Engineer: An arginine sits on a strand in the middle of this site, with helices and a loop nearby. The target is a cysteine desulfurase, or possibly one domain of it, from an unclassified Lactobacillus, and the binder is a nanobody, numbered sequentially along its chain.

Target sequence: MLKEVNTIKGDDKSYRVNKNIKRYSLTDVGFAKTKRGNFVMQRSLDPMDPYTAKKKLKIAIDGDLKLLDMSTTDASGLRAIDIFKNTGDKEAIEQYHFLINNLLDREILEIDE

Starting nanobody: QVKLQQSGGGLVQPGGSLRLSCAASESISGNYVVGWYRQAPGNQRELVATIDNLGMAMYADSVKGRFTISRDNAKNTVYLQMNNLEPGDTAVYYCNLFFLGYDGDDKAYWGQGTQVTVSS

Predicted complex (target, then binder):
């Protein structure tokens, strides 16, 4: 659900859309515009299996660049999963943090403190 | 239809270096991953390195510290710098471009392959 602040399942950090966000930054990182005018991106969290992603990160930002939705999902993209549960998802967590830090550095997201 | 043109292979002595290139035929935008794969005779094709559109690189354990994947967005070209080459690196190397479709419309494109031979 699009909200001002969002946190994926199991994470202890929350995020919001960056105050300084620019539309061109979204397209530069690979967000696509939907028919409803939202911006969406989906990425695999399986570093050595780009073709058969079993875990995905989905991010949506509304057309006014105010609201954020984030989830980590199974392969279907429909079922939320907790990548922080159990030690087996260490590589997915690393890919998640790499992506998030990239979005922070590009002023797309900011940490909600 | 995206075409991938590879160059830069060849014959090299052990301990030598080569740089492989993979150029896309048109401007690539969106959410994609570039991969370098290799296949020696009698072996399965194996992943060597990947780099995504944000610059996140991943490497197979056998090449870490010796190979570096990089990209030049202005030229739509991805590179694999191969240092300290060993006879075991002898293979045909393939670049691959994989689009991560939002609606499940994933697409994949392959380069033609280039031979790398490390002489014993």
């Amino acid at each position: 659900m699009l909200k001002e602040v969002n946190t994926i399942k199991g994470d202890d950090k929350s995020y919001r859309v960056n105050k300084n966000i620019k539309r061109y930054s979204l397209t530069d990182v690979g967000f696509a515009k939907t028919k409803r005018g939202n911006f969406v991106m989906q990425r695999s969290l399986d570093p050595m299996d780009p073709y058969t992603a079993k875990k995905k990160l989905k991010i949506a930002i509304d057309g006014d660049l105010k609201l954020l939705d984030m989830s980590t999902t199974d392969a279907s993209g429909l079922r939320a999963i907790d990548i922080f549960k159990n030690t087996g998802d260490k590589e997915a967590i690393e890919q998640y943090h790499f992506l998030i830090n990239n979005l922070l550095d590009r002023e797309i997201l900011e940490i909600d403190e | 239809q995206v075409k991938l043109q590879q160059s830069g292979g060849g014959l090299v002595q052990p301990g030598g270096s080569l740089r492989l290139s993979c150029a896309a035929s048109e401007s690539i935008s969106g959410n994609y991953v570039v991969g370098w794969y290799r296949q020696a005779p009698g072996n399965q094709r194996e992943l060597v390195a990947t780099i995504d559109n944000l610059g996140m690189a991943m490497y197979a354990d056998s090449v870490k510290g010796r190979f570096t994947i990089s990209r030049d967005n202005a030229k739509n070209t991805v590179y694999l710098q191969m240092n300290n080459l060993e006879p075991g690196d002898t293979a045909v190397y393939y670049c691959n471009l994989f689009f991560l479709g939002y609606d499940g419309d994933d697409k994949a494109y392959w380069g033609q392959g280039t031979q790398v031979t490390v002489s014993s």

How do they meet?

Analyst: Every structure and binding change here is a computational prediction, not an observation. That arginine, the target's R43, forms a salt bridge with binder D52 and hydrogen bonds with binder N31 and N53. CDR2 also reaches the target's helices and its loop at P47 and M48, while CDR3 covers target P50, Y51 and the strand around Q42.

Engineer: Each step changes the template, the best design so far. What does L54F do?

Analyst: It is expected to hurt. The binder's L54 lies against target V29, R43 and N102, and with phenylalanine there is no reliable placement of the nanobody. The rigid ring may fit poorly with these neighbors, though the contacts cannot show that.

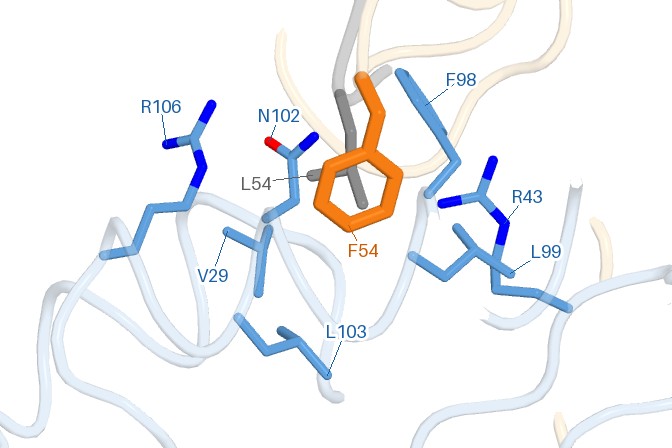
L54F near target V29, R43 and N102, with the old side chain gray, the new one orange and target residues blue, as in all close-ups. Throughout, dashed lines are the polar contacts of just the one model drawn; only those that persist from model to model count as bonds in the text.

Engineer: What about N31Q+M56V+N96M?

Analyst: The modelled interface deteriorates, and the pose becomes uncertain. Binder N31 hydrogen-bonds to target R43 and the Q42 backbone, M56 rests on target Q95 and F98, and N96 hydrogen-bonds to target Y51. A longer amide, a shorter hydrophobe or the loss of a polar group could each be responsible.

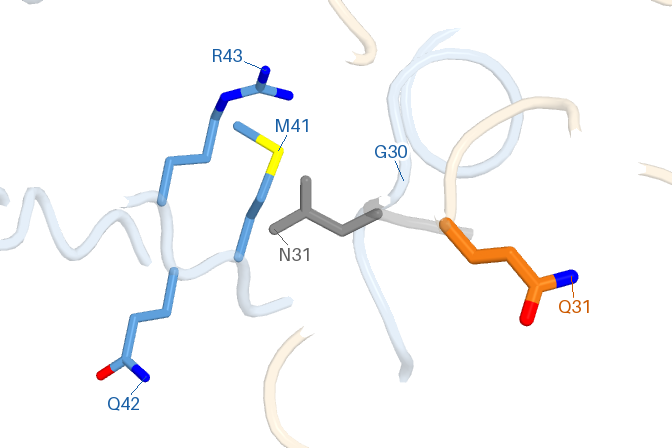
N31Q, laid onto the earlier pose, beside target G30, Q42 and R43.

Engineer: And N53I+F98N+G101S?

Analyst: These are predicted to weaken binding, with no dependable pose. Isoleucine cannot make the side-chain hydrogen bonds that binder N53 offers target R43 and the V29 backbone. Asparagine also removes the binder's ring from target P50 and Y51, whereas G101 only brushes target Q42.

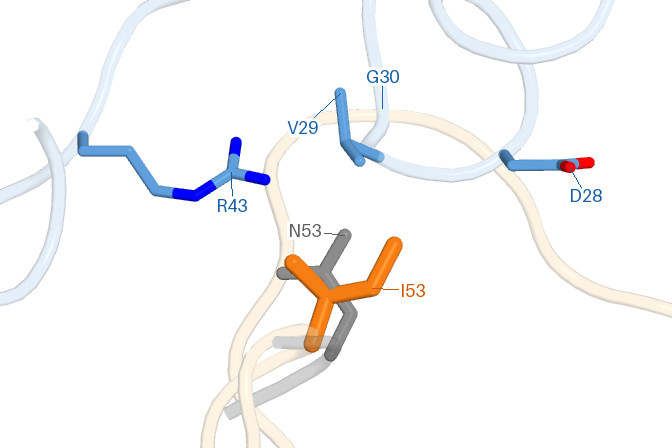
N53I beside target D28, V29 and R43.

Engineer: How does L54F+M56R+M58G fare?

Analyst: It is predicted to boost binding greatly and becomes the template. Binder F54 keeps the leucine's partners and adds target M41, L99, L103 and R106, a largely hydrophobic patch suited to a ring. R56 lays its long chain along target P47, F98 and L99 and hydrogen-bonds to Q95 and the S44 backbone.

G58 gives up most of the methionine's contact with target P47 and M48, but binder T50 now bonds to the P47 backbone and binder L47 reaches target P50. Perhaps removing bulk lets the surfaces settle closer. Since L54F alone is predicted to be harmful, the credit belongs to the combination.

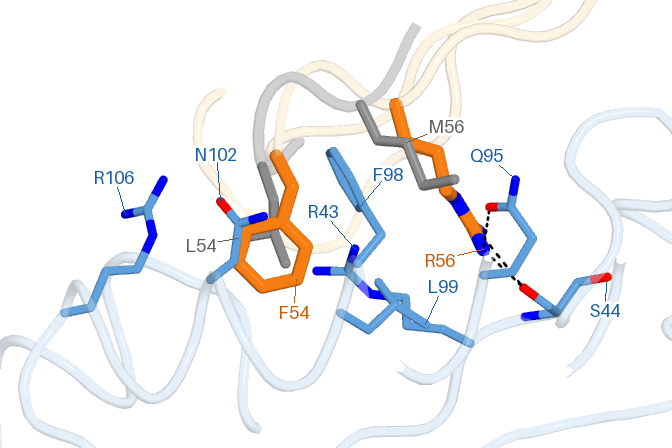
L54F and M56R among target R43, S44, Q95, F98, L99 and N102.

Engineer: On that template, what does D52N do?

Analyst: It is predicted to be very harmful, leaving no trustworthy pose. Asparagine is nearly the shape of aspartate but has no charge, which suggests that the binder's salt bridge to target R43 anchors the interface.

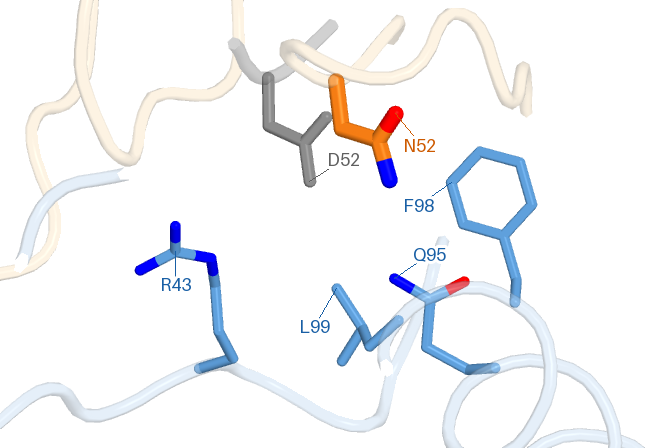
D52N near target R43, Q95 and L99.

Engineer: Suppose it comes as D52N+F98Y+A108G?

Analyst: The modelled interface deteriorates sharply, again without a settled pose. Binder F98 lies on target P50 and Y51, and A108 only grazes Y51. Losing the salt bridge is enough to explain the result, so we learn little about the other changes.

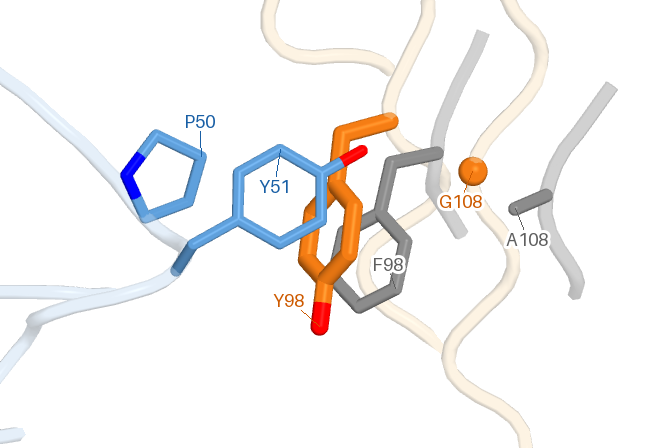
F98Y and A108G beside target P50 and Y51.

Engineer: What happens with N53D?

Analyst: It is predicted to diminish binding. Binder D53 forms a salt bridge with target R43 but loses the hydrogen bond to the V29 backbone, and binder F54 slips off target R106. Unlike asparagine, aspartate has no side-chain hydrogen bond donor, and extra charge beside D52 apparently does not compensate.

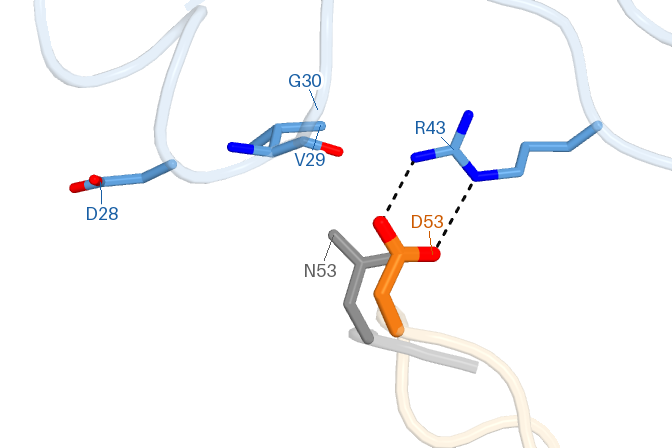
N53D beside target D28, V29 and R43.

Engineer: What of R56H+Y59E+F98W?

Analyst: They are expected to hurt badly, and the nanobody finds no convincing position. Histidine probably cannot span target S44 and Q95 as binder R56 does. Glutamate adds charge near target M48, and tryptophan adds bulk at target P50 and Y51, so the blame cannot be assigned.

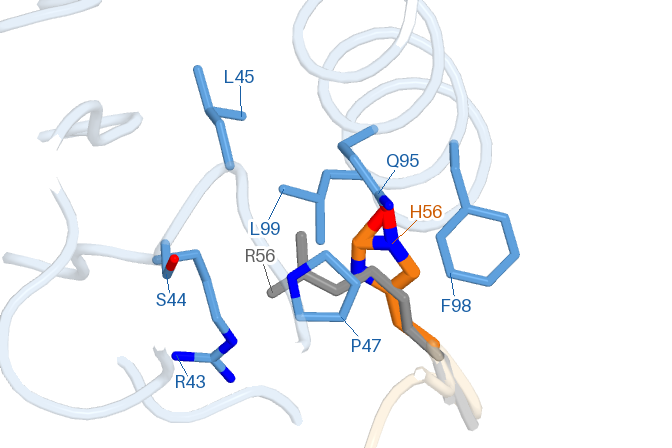
R56H among target S44, P47, Q95 and F98.

Engineer: And G30A+N31M+G58Q?

Analyst: These are predicted to weaken binding severely, with the pose unresolved. Methionine gives up binder N31's hydrogen bond to target R43. Both binder glycines also gain side chains, position 30 close to target D28 and V29 and position 58 close to P47 and M48, where room may be limited.

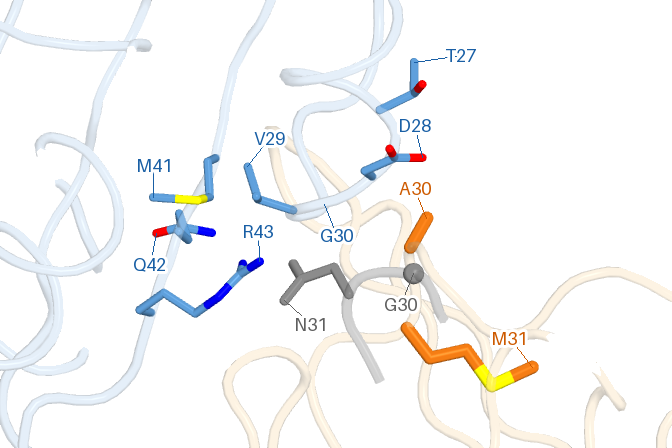
N31M and G30A near target D28, V29, Q42 and R43.

Engineer: How about N31T alone?

Analyst: It is predicted to be harmful. Binder T31 hardly reaches target R43, losing the hydrogen bond and the contact with target G30. Binder Y32 picks up target R43, S44 and P50, while F54 loses R106. Threonine is polar but seems too short to replace the amide.

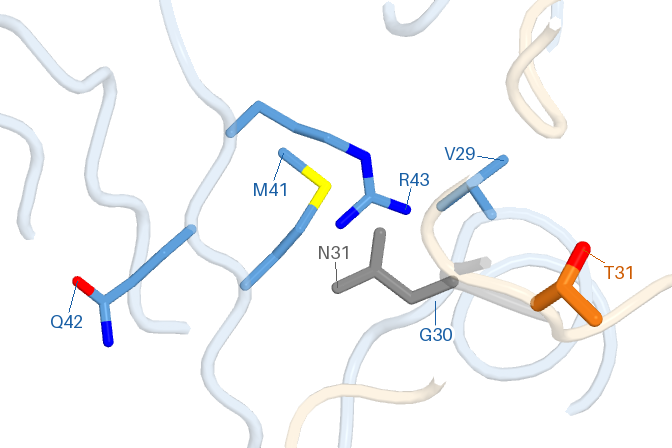
N31T beside target G30, Q42 and R43.

Engineer: And within N31T+F54E+R56Y?

Analyst: The modelled interface deteriorates heavily, and no clear pose emerges. Beyond the cost of threonine, glutamate puts a charge where binder F54 meets target V29, L99 and L103, and tyrosine replaces R56 with its bonds to target S44 and Q95. Burying that charge is a plausible but unproven cause.

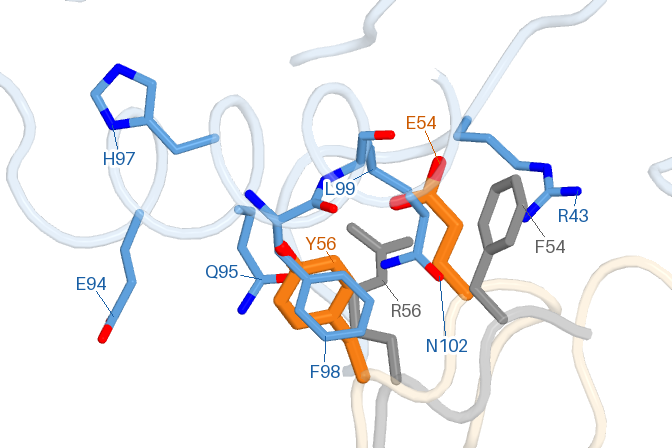
F54E and R56Y, laid onto the earlier pose, near target R43, Q95, F98 and L99.

Engineer: What does N53R+R56Y+Y59F give?

Analyst: It is predicted to be harmless but no better, so the template stays. Binder R53 trades its old bonds for a salt bridge and backbone hydrogen bond with target D28, though it approaches the like-charged R106. Y56 lies along target P47, Q95 and F98 and hydrogen-bonds to E94, while F59 remains marginal at target M48. Binder N31 loses its bond to R43, so gains and losses may cancel.

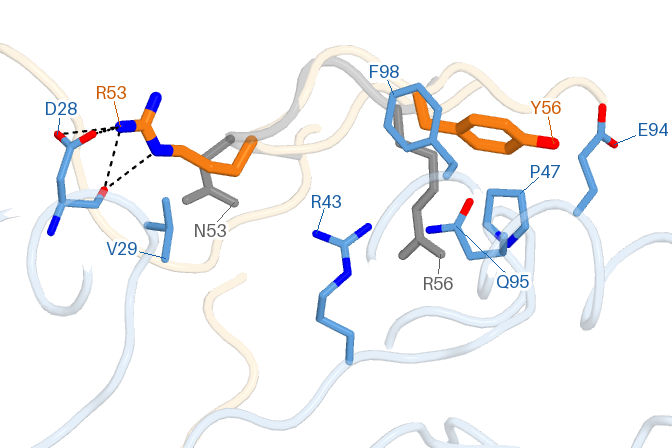
R56Y and N53R near target D28, R43, P47, E94 and F98.

Engineer: What about G30H+G58W+G101N?

Analyst: Together they are predicted to diminish binding drastically, with no credible pose. Binder G30 skims target D28 and V29, G58 skims P47 and M48, and G101 bonds to Q42 through its backbone. Replacing glycines can crowd an interface or restrict a loop, but no single change is isolated here.

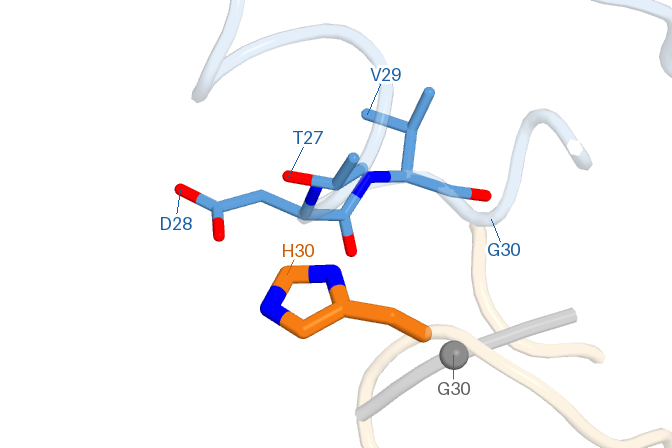
G30H, laid onto the earlier pose, beside target T27, D28, V29 and G30.

Engineer: And N31R+R56E+N96G?

Analyst: They are expected to hurt a great deal, and the placement is unreliable. Binder R31 would put positive charge beside target R43, E56 shortens and reverses the charge of the side chain bonded to target S44 and Q95, and G96 removes the amide bonded to target Y51. Any of these could contribute.

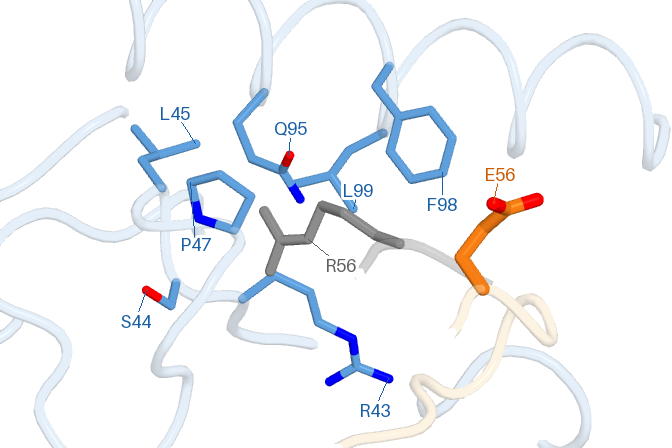
R56E among target R43, S44, P47 and Q95.

Engineer: How does A57T+F98Y+L100Q do?

Analyst: It is expected to help and is carried into the template. Binder Y98 keeps a ring against target P50 and Y51, Q100 leans on target R43 where leucine touched Q42, and T57 stays at the fringe of target P47. Binder F54 loses target R106, and G101 loses its bond to Q42. More polar side chains may suit these edges, but the contacts do not explain the gain.

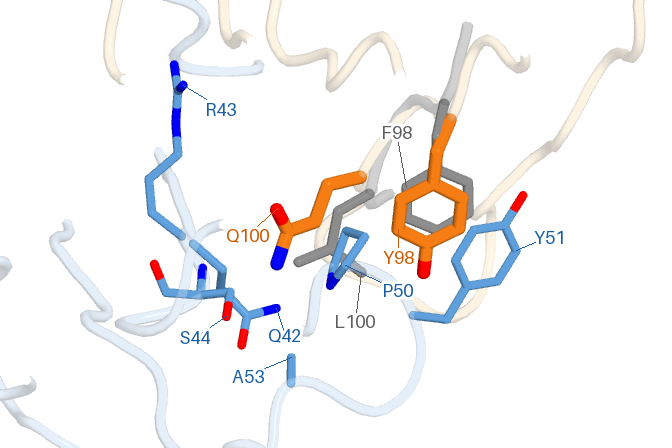
L100Q and F98Y near target Q42, R43, P50 and Y51.

Engineer: What does G101N do by itself?

Analyst: The modelled interface improves, and N101 joins the template. The new side chain only grazes target A32, where glycine grazed Q42, so the benefit looks indirect, perhaps through the shape of CDR3. Binder Y102 now rests against target Q42 and F54 regains target R106, although binder R56 comes close to the like-charged R43.

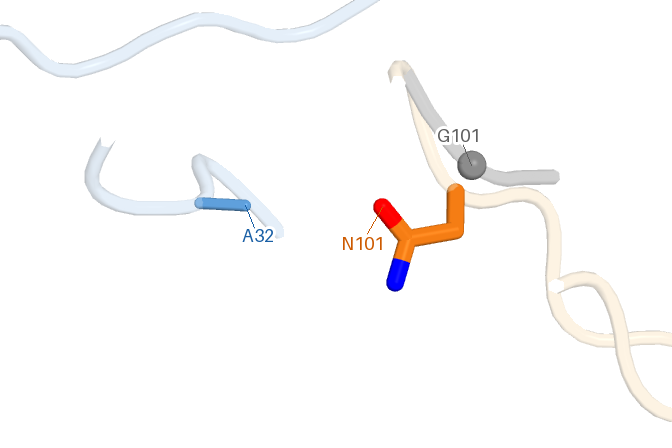
G101N beside target A32.

Engineer: What about S29R+R56K+Y102N?

Analyst: That set is predicted to weaken binding. Binder position 29 makes no lasting contact either way. K56 forms a salt bridge with target E94 and still touches Q95 and F98, but gives up arginine's hydrogen bonds and its contact with P47 and L99. N102 loses the tyrosine's hold on target T34, V40 and Q42. The lost coverage probably outweighs the new salt bridge.

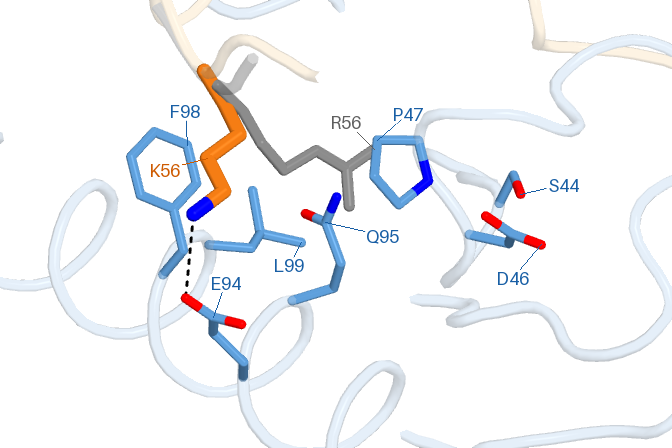
R56K near target S44, P47, E94, Q95 and F98.

Engineer: And F54H+G55N+T57L?

Analyst: They are predicted to be very harmful. Binder H54 hydrogen-bonds to target N102 and the V29 backbone, yet no longer reaches L103 or R106. N55 and L57 stay peripheral, at target F98 and P47. A smaller, polar ring may suit the patch less well, though replacing the glycine could also strain CDR2.

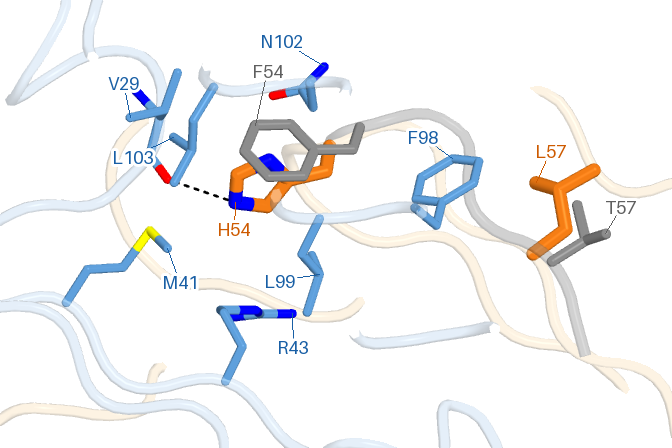
F54H and T57L near target V29, R43, F98, L99 and N102.

Engineer: What does G30K+F54D+Y98H do?

Analyst: It is predicted to diminish binding substantially. Binder D54 abandons the hydrophobic patch for a salt bridge with target R43, while D52 loses its own and N31 loses its bond to the target's Q42 backbone. H98 keeps target Y51 but not P50, and K30 finds no stable partner. The new ion pair seems merely to displace the old one.

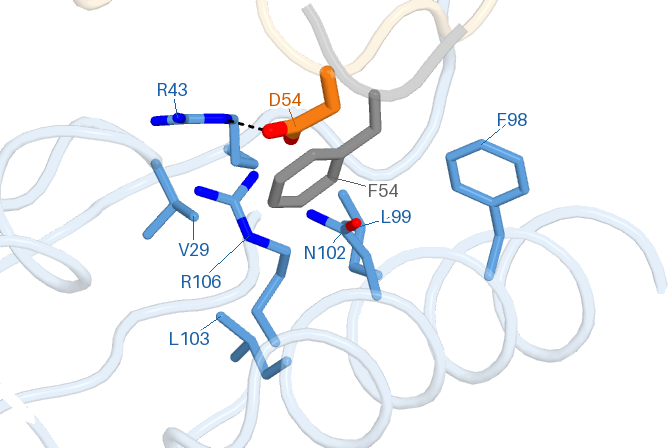
F54D among target V29, R43, L99, L103 and R106.

Engineer: Which design comes out best overall?

Analyst: The template carrying L54F+M56R+A57T+M58G+F98Y+L100Q+G101N. It has a confident modelled interface and is predicted to strengthen binding greatly over the start.

Final nanobody: QVKLQQSGGGLVQPGGSLRLSCAASESISGNYVVGWYRQAPGNQRELVATIDNFGRTGYADSVKGRFTISRDNAKNTVYLQMNNLEPGDTAVYYCNLYFQNYDGDDKAYWGQGTQVTVSS

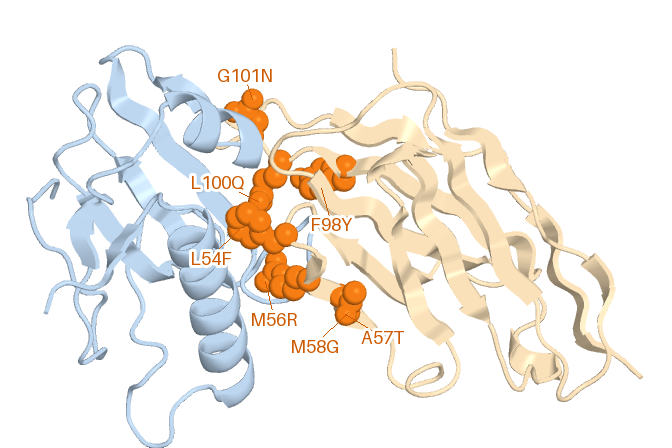
The whole final complex, with the target pale blue, the binder pale orange and side chains that differ from the start as orange spheres.

Engineer: So what does this target want from a binder?

Analyst: The predictions favor an acid at binder position 52 facing target R43, supported by asparagines at 31 and 53. Single changes back each of these. They also favor phenylalanine at 54 against target V29, L99 and L103, provided it comes with the accompanying changes, arginine at 56 reaching target S44 and Q95 and glycine at 58. Tyrosine at 56 holds level in one combination.

In CDR3, they favor aromatic rings at 98, over target P50 and Y51, and at 102, along target T34, V40 and Q42, plus asparagine at 101, the only one of these supported by a single change. They argue against neutralizing D52, shortening N31 or adding an acid at 53. Less certainly, because those changes come in groups, they argue against polar or charged residues at 54 and against filling in the binder's glycines at 30 and 58.